A phenylalanine sits on a loop of our target, with binder side chains gathered around it. The target is an iron-sulfur cluster biosynthesis family protein from an unclassified Ligilactobacillus, and the design is a 93-residue minibinder. Every structure and binding outcome we discuss is computed, not measured.

Here is the target: MKLTVTAAAEEKLAKYNTPGTLFVLDFEDGVGLSKQGSGTCSFDKEFTLVIADHQTDLSDYQKQLDATYGTWYYKGYSAAFMDSDMTLTVNPRYSNLELKGNRSGLLSADLRIKDVRGKQLTPAHIEE

And here is the starting binder: GLFRIMLKKFEKFMKKNAKNVKNSRAFIPKIYLFLAGLIPYLEKEYGLSHAEAYRAAKEFAKGLRMDRKKKTVTYTDPETGEVKEFPYKEVKN

Here is the predicted structure of the unmutated complex.
Amino acid sequence: MKLTVTAAAEEKLAKYNTPGTLFVLDFEDGVGLSKQGSGTCSFDKEFTLVIADHQTDLSDYQKQLDATYGTWYYKGYSAAFMDSDMTLTVNPRYSNLELKGNRSGLLSADLRIKDVRGKQLTPAHIEE
Amino acid sequence: GLFRIMLKKFEKFMKKNAKNVKNSRAFIPKIYLFLAGLIPYLEKEYGLSHAEAYRAAKEFAKGLRMDRKKKTVTYTDPETGEVKEFPYKEVKN
């Protein structure tokens, strides 16, 4: 599963990409790093880019993307909503990150970044 | 329409899978795998492109809510506002 990170997207990610940084393409479904403390969840699936490091519990994220930039992990079942070839790019008008797939088209119109490095993670407080 | 077809398939999924759920968090991935299965179904049975089937499954999913306290999944039809409720039962370990 391949991820092309465009030069413009690399520029946006450069401030996060220090030694030991791990990128996580998180399917924000309330499982793993997207855990919710509330009793209600929706199935409005959104991908989120989580900035992690080697201290982050990535036990749910054991699959690795073949990425052109950085080290990227994802949770295996979320592959069902991904394509074999994906591109992380920048919308030239709004400067937001977009995730596109070769078969599905736009997978995320506004891929949000969540930096969890150095945080103490409890089940109830992983979601921001 | 397509939403009613997807809802009927979701009803069958819930009848088969809602009786002995390990816990609500473990059930979430199973629901997403069901939703992903709608994509090839819509491609094959209704001739949708992959992108069209992906969007249709995503629009159906917008109607779903899980209430982890009540142990229910509800579907709200985006066109009619009709609500159907589907209970699930957690096993105790």

That phenylalanine is the target's Phe43, and it meets binder residues Ile31, Tyr32, Ala61, Leu64 and Met66. The binder's second and third helices also cover target Phe81, while its Glu43 and His50 make polar contacts with the target loop carrying Arg103 and Ser104. Backbone hydrogen bonds join binder Met66 and Arg68 to target Cys41 and Gly39. We compare each variant with the parent sequence, meaning the best binder so far.

We begin with Ala57Val, which ranks about the same as the parent. Neither side chain makes a lasting contact with the target from this spot on the third helix. A backbone hydrogen bond appears between binder Leu64 and target Phe43 without evident benefit, so alanine stays.

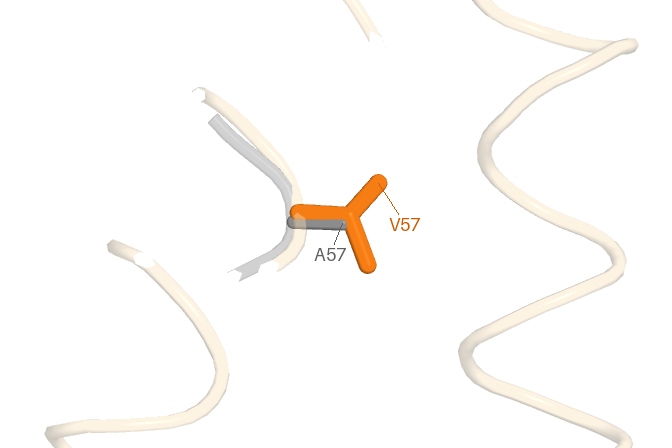
Ala57Val, old side chain gray and new orange; target residues, blue in close-ups, are too distant to appear here. Here and below, any dashes link polar atoms that lie close in one sampled model; the text counts only contacts that most of the models share.

With Tyr32Asn+Leu33Phe+Ala36Phe, all on the second helix, predicted affinity decreases. Binder Tyr32 lies against target Phe27, Asp29, Phe43, Lys45 and Phe81, whereas asparagine offers only a hydrogen bond to Asp29. The new phenylalanines reach target Tyr77, Ala80 and Phe81. They may fail to repay the lost packing or may themselves be too bulky; we cannot separate these effects.

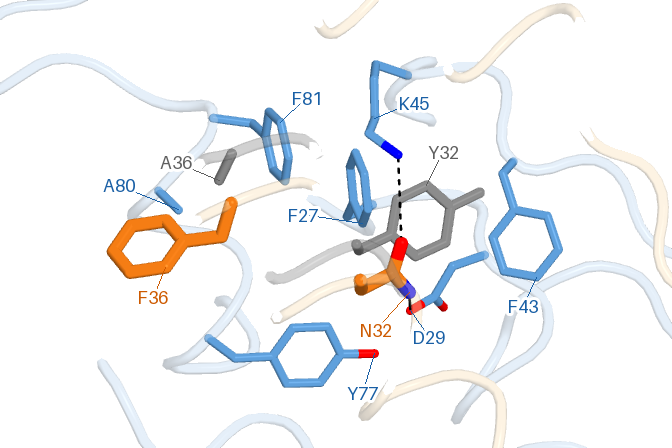
Tyr32Asn and Ala36Phe among target Phe27, Asp29, Phe43, Lys45 and Phe81.

Ala36Glu+Ala61Gln+Arg68Tyr ranks far worse. This binder cannot be placed reliably on the target, so we have only the old contacts to go on. The alanines face target Ala80, Phe81 and Phe43, a hydrophobic surface that probably disfavors larger polar groups. Binder Arg68 bonds to target Gly39 through its backbone, which tyrosine could in principle also do.

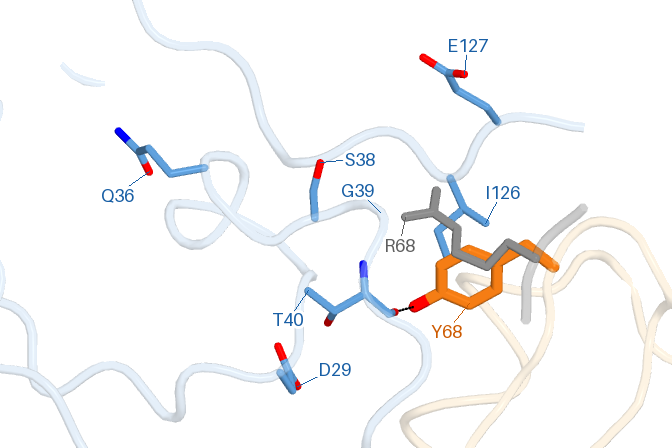
Arg68Tyr with target Asp29, Ser38, Gly39 and Thr40.

Leu33Gly leaves predicted affinity essentially unchanged. The leucine only grazes target Tyr77 and Ala80, and glycine has no stable contact. Binder Ile28 slips off target Asp29, and binder Ala36 off target Phe81, at no apparent cost. The leucine seems to contribute little in this parent, but it remains.

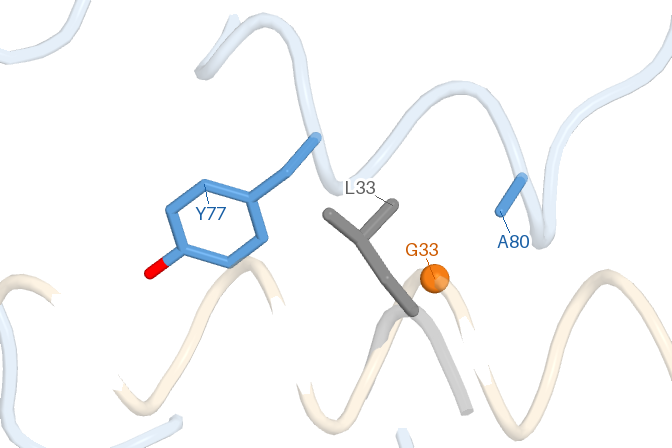
Leu33Gly beside target Tyr77 and Ala80.

On the binder's first strand, Leu64Met ranks level with the parent. Methionine rests against target Phe43 as leucine does and adds a backbone hydrogen bond to it, while binder Ala51 meets target Ser104. Either hydrophobic side chain appears to serve, and we keep the starting sequence.

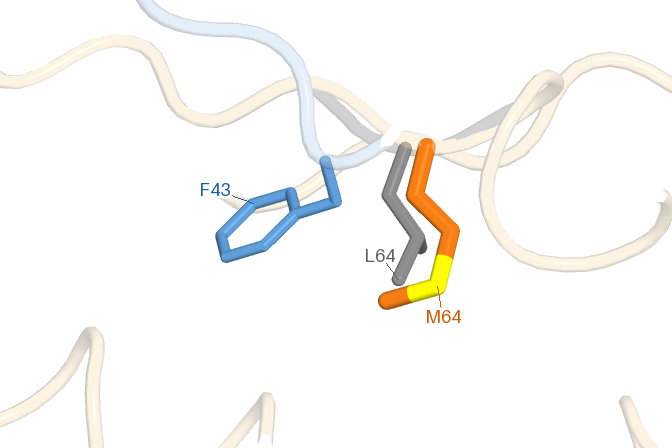
Leu64Met next to target Phe43.

Tyr32His+Ala36Gly+Ala51Leu is expected to enhance affinity. Histidine trades the tyrosine's broad footprint for contacts with target Phe43 and Tyr77. Glycine only brushes target Ala80 and Phe81, where alanine sat firmly, and leucine turns a glancing contact with target Ser104 into a steady one. Binder Leu33 and Lys58 now reach target Tyr77 and Phe81, respectively. Smaller side chains may let the second helix settle more comfortably, though no single mutation can take the credit. This becomes the parent sequence.

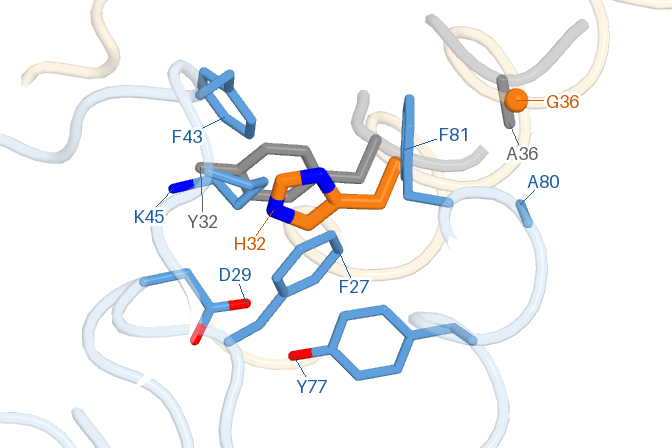
Tyr32His and Ala36Gly with target Phe43, Tyr77, Ala80 and Phe81.

Glu59Lys makes no appreciable difference to the ranking. The mutation reverses a charge on the third helix, but neither residue engages the target, which probably explains the indifference. Glutamate stays.

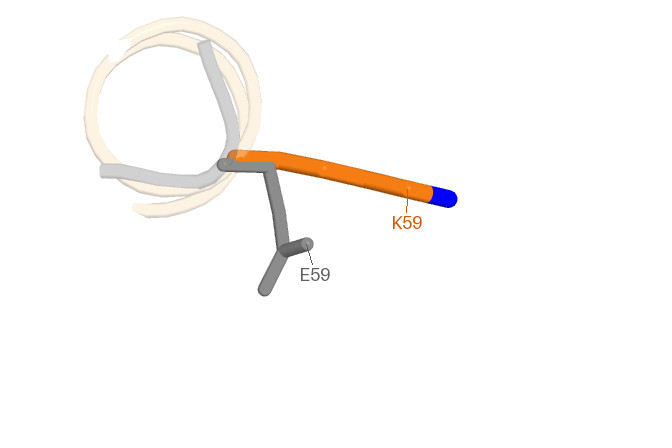
Glu59Lys, with no target residue near enough to draw.

For His32Tyr+Gly36Met+Lys58Gln, predicted affinity decreases sharply. Tyrosine recovers most of its earlier partners, and methionine lies against target Ala80 and Phe81. Glutamine, however, gives up the lysine's contact with target Phe81 and its hydrogen bond to the backbone of target Lys45. Binder Leu33 and Leu35 also lose target Tyr77 and Phe43, so the added bulk may be holding neighboring residues away.

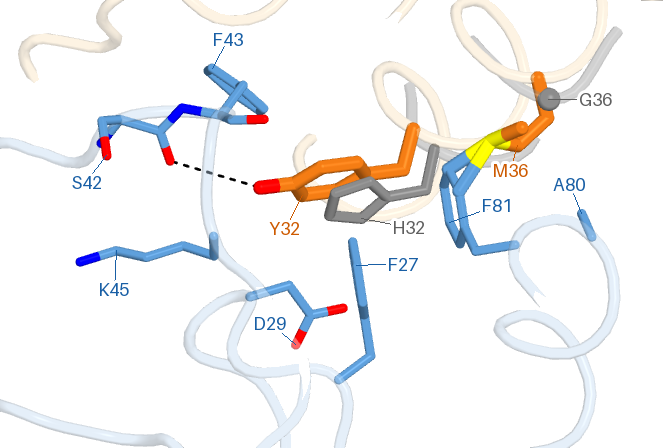
His32Tyr and Gly36Met amid target Phe27, Asp29, Phe43, Ala80 and Phe81.

His50Trp+Tyr54Val+Arg65Tyr ranks far below the parent. Tryptophan still touches target Arg103 but lacks the histidine's hydrogen bonds to Arg103 and Ser104. Valine falls short of target Phe81, Ser104 and Leu107, all of which the tyrosine reaches, and binder position 65 shifts from target Ser42 to Cys41. The salt bridge from binder Glu43 to target Arg103 also disappears, so a loosened hold on that loop is a likely cause.

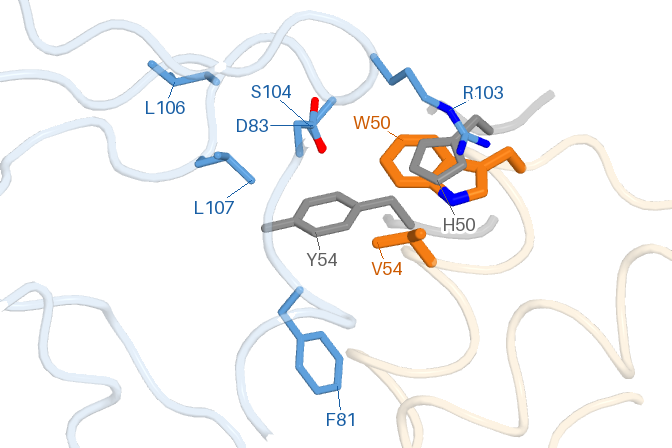
His50Trp and Tyr54Val with target Phe81, Arg103, Ser104 and Leu107.

Predicted affinity holds steady with Asn23Val+Arg65Gly+Glu90Asp. Binder positions 23 and 90 lie in loops with little or no target contact. Glycine gives up the arginine's packing against target Ser42, and binder Ala61 leaves target Phe43. The three original side chains look dispensable, but with nothing gained the parent stands.

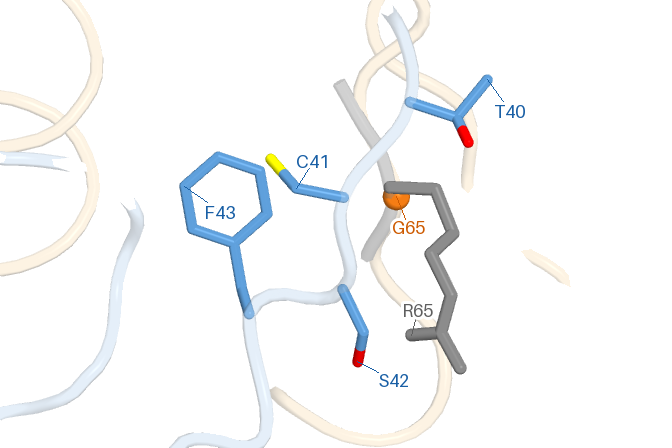
Arg65Gly alongside target Thr40, Cys41, Ser42 and Phe43.

Ile39Leu+His50Glu+Ala61Lys is expected to reduce affinity greatly. No dependable bound structure emerges, so the new contacts are unknown. In the parent, binder Ile39 merely skims target Ala80, while binder His50 hydrogen-bonds to target Arg103 and Ser104. Losing that histidine could matter, as could replacing the alanine against target Phe43 with a long, charged lysine.

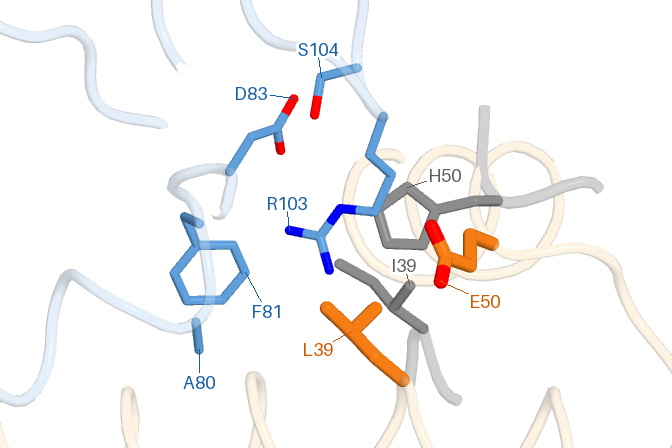
His50Glu and Ile39Leu with target Ala80, Phe81, Arg103 and Ser104.

With Pro29Ile, predicted affinity increases. Both residues contact target Tyr77 from the second helix, but isoleucine offers a branched hydrophobic surface and restores the backbone NH that proline lacks. Binder His32 gains a hydrogen bond to target Lys45, and binder Ala57 meets target Phe81. Binder Lys58 now leans on target Lys45, giving up its bond to that backbone and its contact with Phe81, while binder Ala61 leaves target Phe43. The benefit may come from this wider resettling. We carry Ile29 forward in the parent sequence.

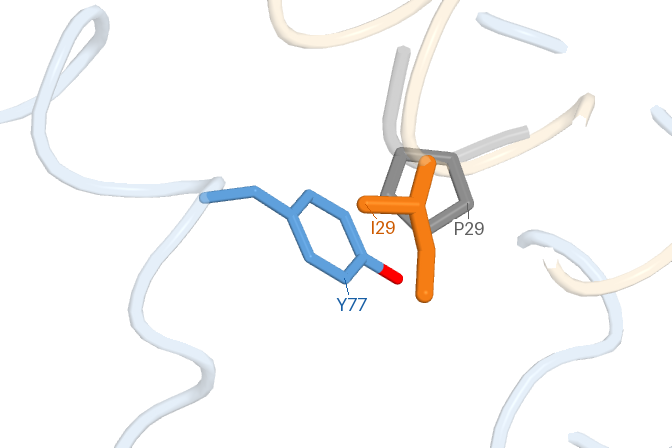
Pro29Ile beside target Tyr77.

Leu35Phe ranks worse. From the second helix, leucine spans target Phe43 and Phe81; phenylalanine keeps Phe81 but exchanges Phe43 for Lys45. Some contacts form elsewhere, yet binder Leu33 and Ala57 lose target Tyr77 and Phe81. A rigid ring apparently fits between the two target aromatics less well than leucine does.

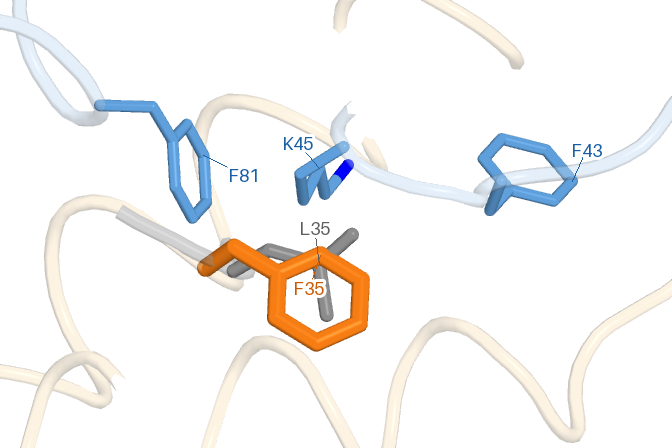
Leu35Phe with target Phe43, Lys45 and Phe81.

Ala57Met brings a large decrease in predicted affinity. Both residues touch target Phe81, but with methionine, binder His32 loses its hydrogen bonds to target Asp29 and Lys45, and binder Ile28 loses target Phe43. The long side chain probably displaces its surroundings. Valine, tolerated here earlier, is shorter, and in that parent the position had no steady contact.

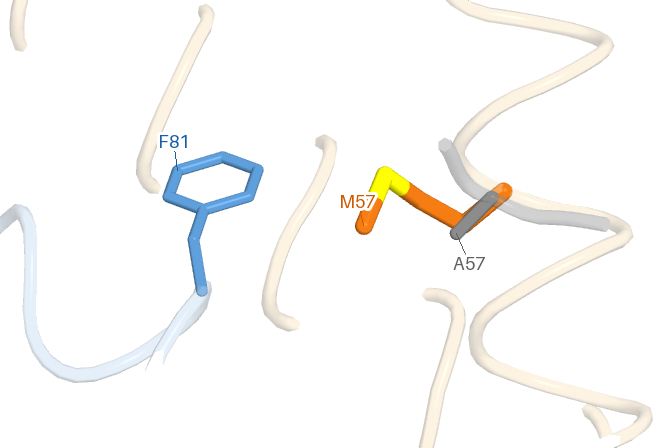
Ala57Met next to target Phe81.

His50Tyr+Lys62His+Asp67Tyr ranks much worse. Tyr50 keeps the histidine's packing and a hydrogen bond to target Ser104, but not the bond to Arg103. Binder His62 and Tyr67 replace marginal contacts with a hydrogen bond to target Asp44 and packing against Thr40. Those gains seem outweighed by losses, which include the binder's Glu43 salt bridge and its His32 bond to target Asp29.

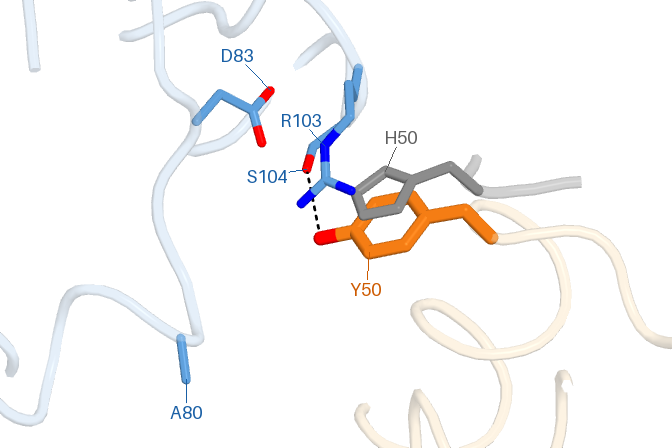
His50Tyr among target Ala80, Asp83, Arg103 and Ser104.

Ala61Tyr is expected to reduce affinity. In this parent the alanine sits against target Lys45, and tyrosine extends from there to Phe81. Binder Ile39 and Ala57 both lose that same ring, and binder Ile28 loses target Phe43. Despite added contacts around the binder's first strand, the tyrosine appears to compete for surface that is already covered.

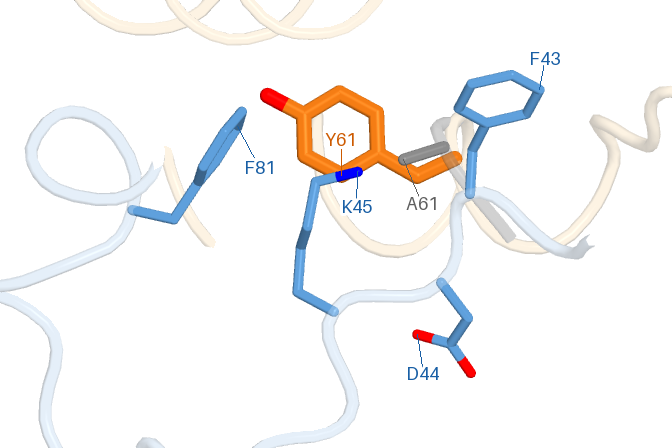
Ala61Tyr with target Phe43, Asp44, Lys45 and Phe81.

With His32Lys, predicted affinity falls steeply. Lysine retains contact with target Asp29, Phe43 and Tyr77, adds Phe27, and bonds to the backbone of Glu28. It lacks the histidine's hydrogen bonds to target Asp29 and Lys45, however, and binder Leu35 and Ala57 come away from target Phe81. This single mutation suggests that a compact polar ring suits the partly aromatic pocket much better than a flexible charged chain.

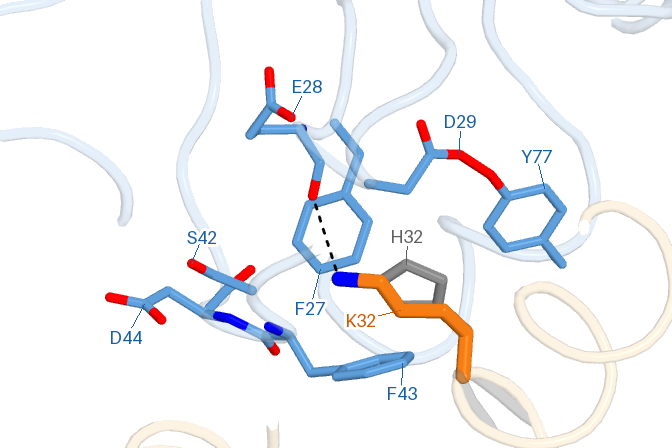
His32Lys amid target Phe27, Glu28, Asp29, Phe43 and Tyr77.

Ile31Met+His50Leu+Lys62Arg ranks far worse than the parent. Methionine preserves the contact with target Phe43, and arginine forms a salt bridge with target Asp44, which the lysine hardly reaches. Leucine touches target Arg103, but its side chain cannot hydrogen-bond there or to Ser104. That is a plausible cause, although binder Ile28 and His32 also lose interactions with target Asp29.

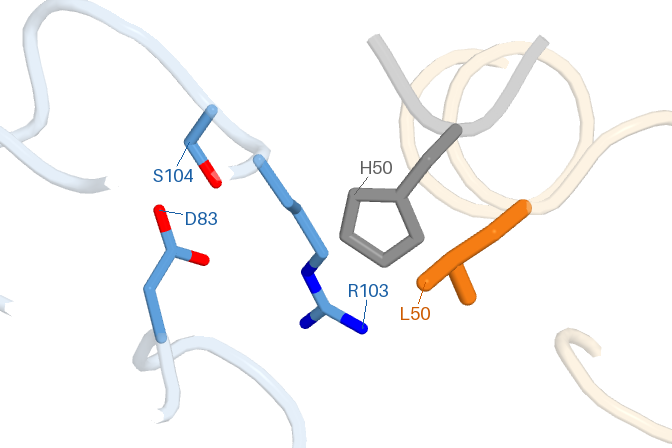
His50Leu beside target Asp83, Arg103 and Ser104.

The best design overall therefore carries Pro29Ile+Tyr32His+Ala36Gly+Ala51Leu. It ranks far better than the start, and its interface is predicted with confidence.

Its sequence is: GLFRIMLKKFEKFMKKNAKNVKNSRAFIIKIHLFLGGLIPYLEKEYGLSHLEAYRAAKEFAKGLRMDRKKKTVTYTDPETGEVKEFPYKEVKN

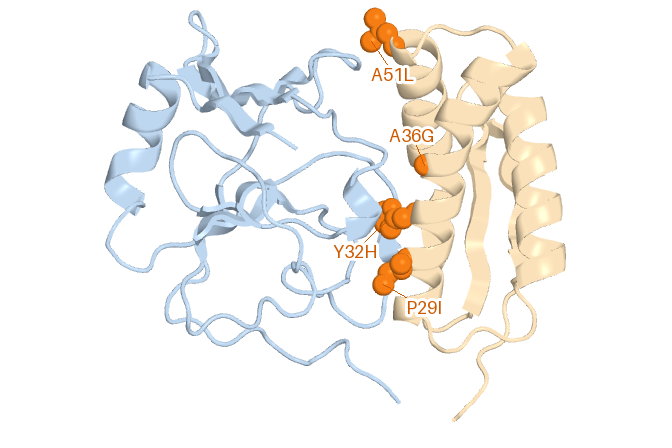
The final complex, target pale blue and binder pale orange, with side chains that differ from the start as orange spheres.

So what does this target want? The predictions favor aliphatic side chains around its aromatic rings: binder Ile28, Ile31, Leu35, Leu64 and Met66 around target Phe43, binder Ile29 and Leu33 at target Tyr77, and binder Leu35 and Ile39, joined by Tyr54, at target Phe81. Backbone hydrogen bonds to target Gly39 and Cys41 hold one edge.

They also favor two binder histidines. His32 combines aromatic packing with hydrogen bonds to target Asp29 and Lys45. His50, alongside the binder's Glu43 salt bridge, holds the target loop at Arg103 and Ser104; every variant replacing it ranks far worse, though always with other mutations present.

What they disfavor is replacing those histidines or crowding the interface. Binder positions 36, 57 and 61 fare best when small, with the evidence for 36 coming only from combined mutations, and leucine is preferred to phenylalanine at 35. In these models, a bigger side chain often gains a contact of its own while its neighbors lose theirs.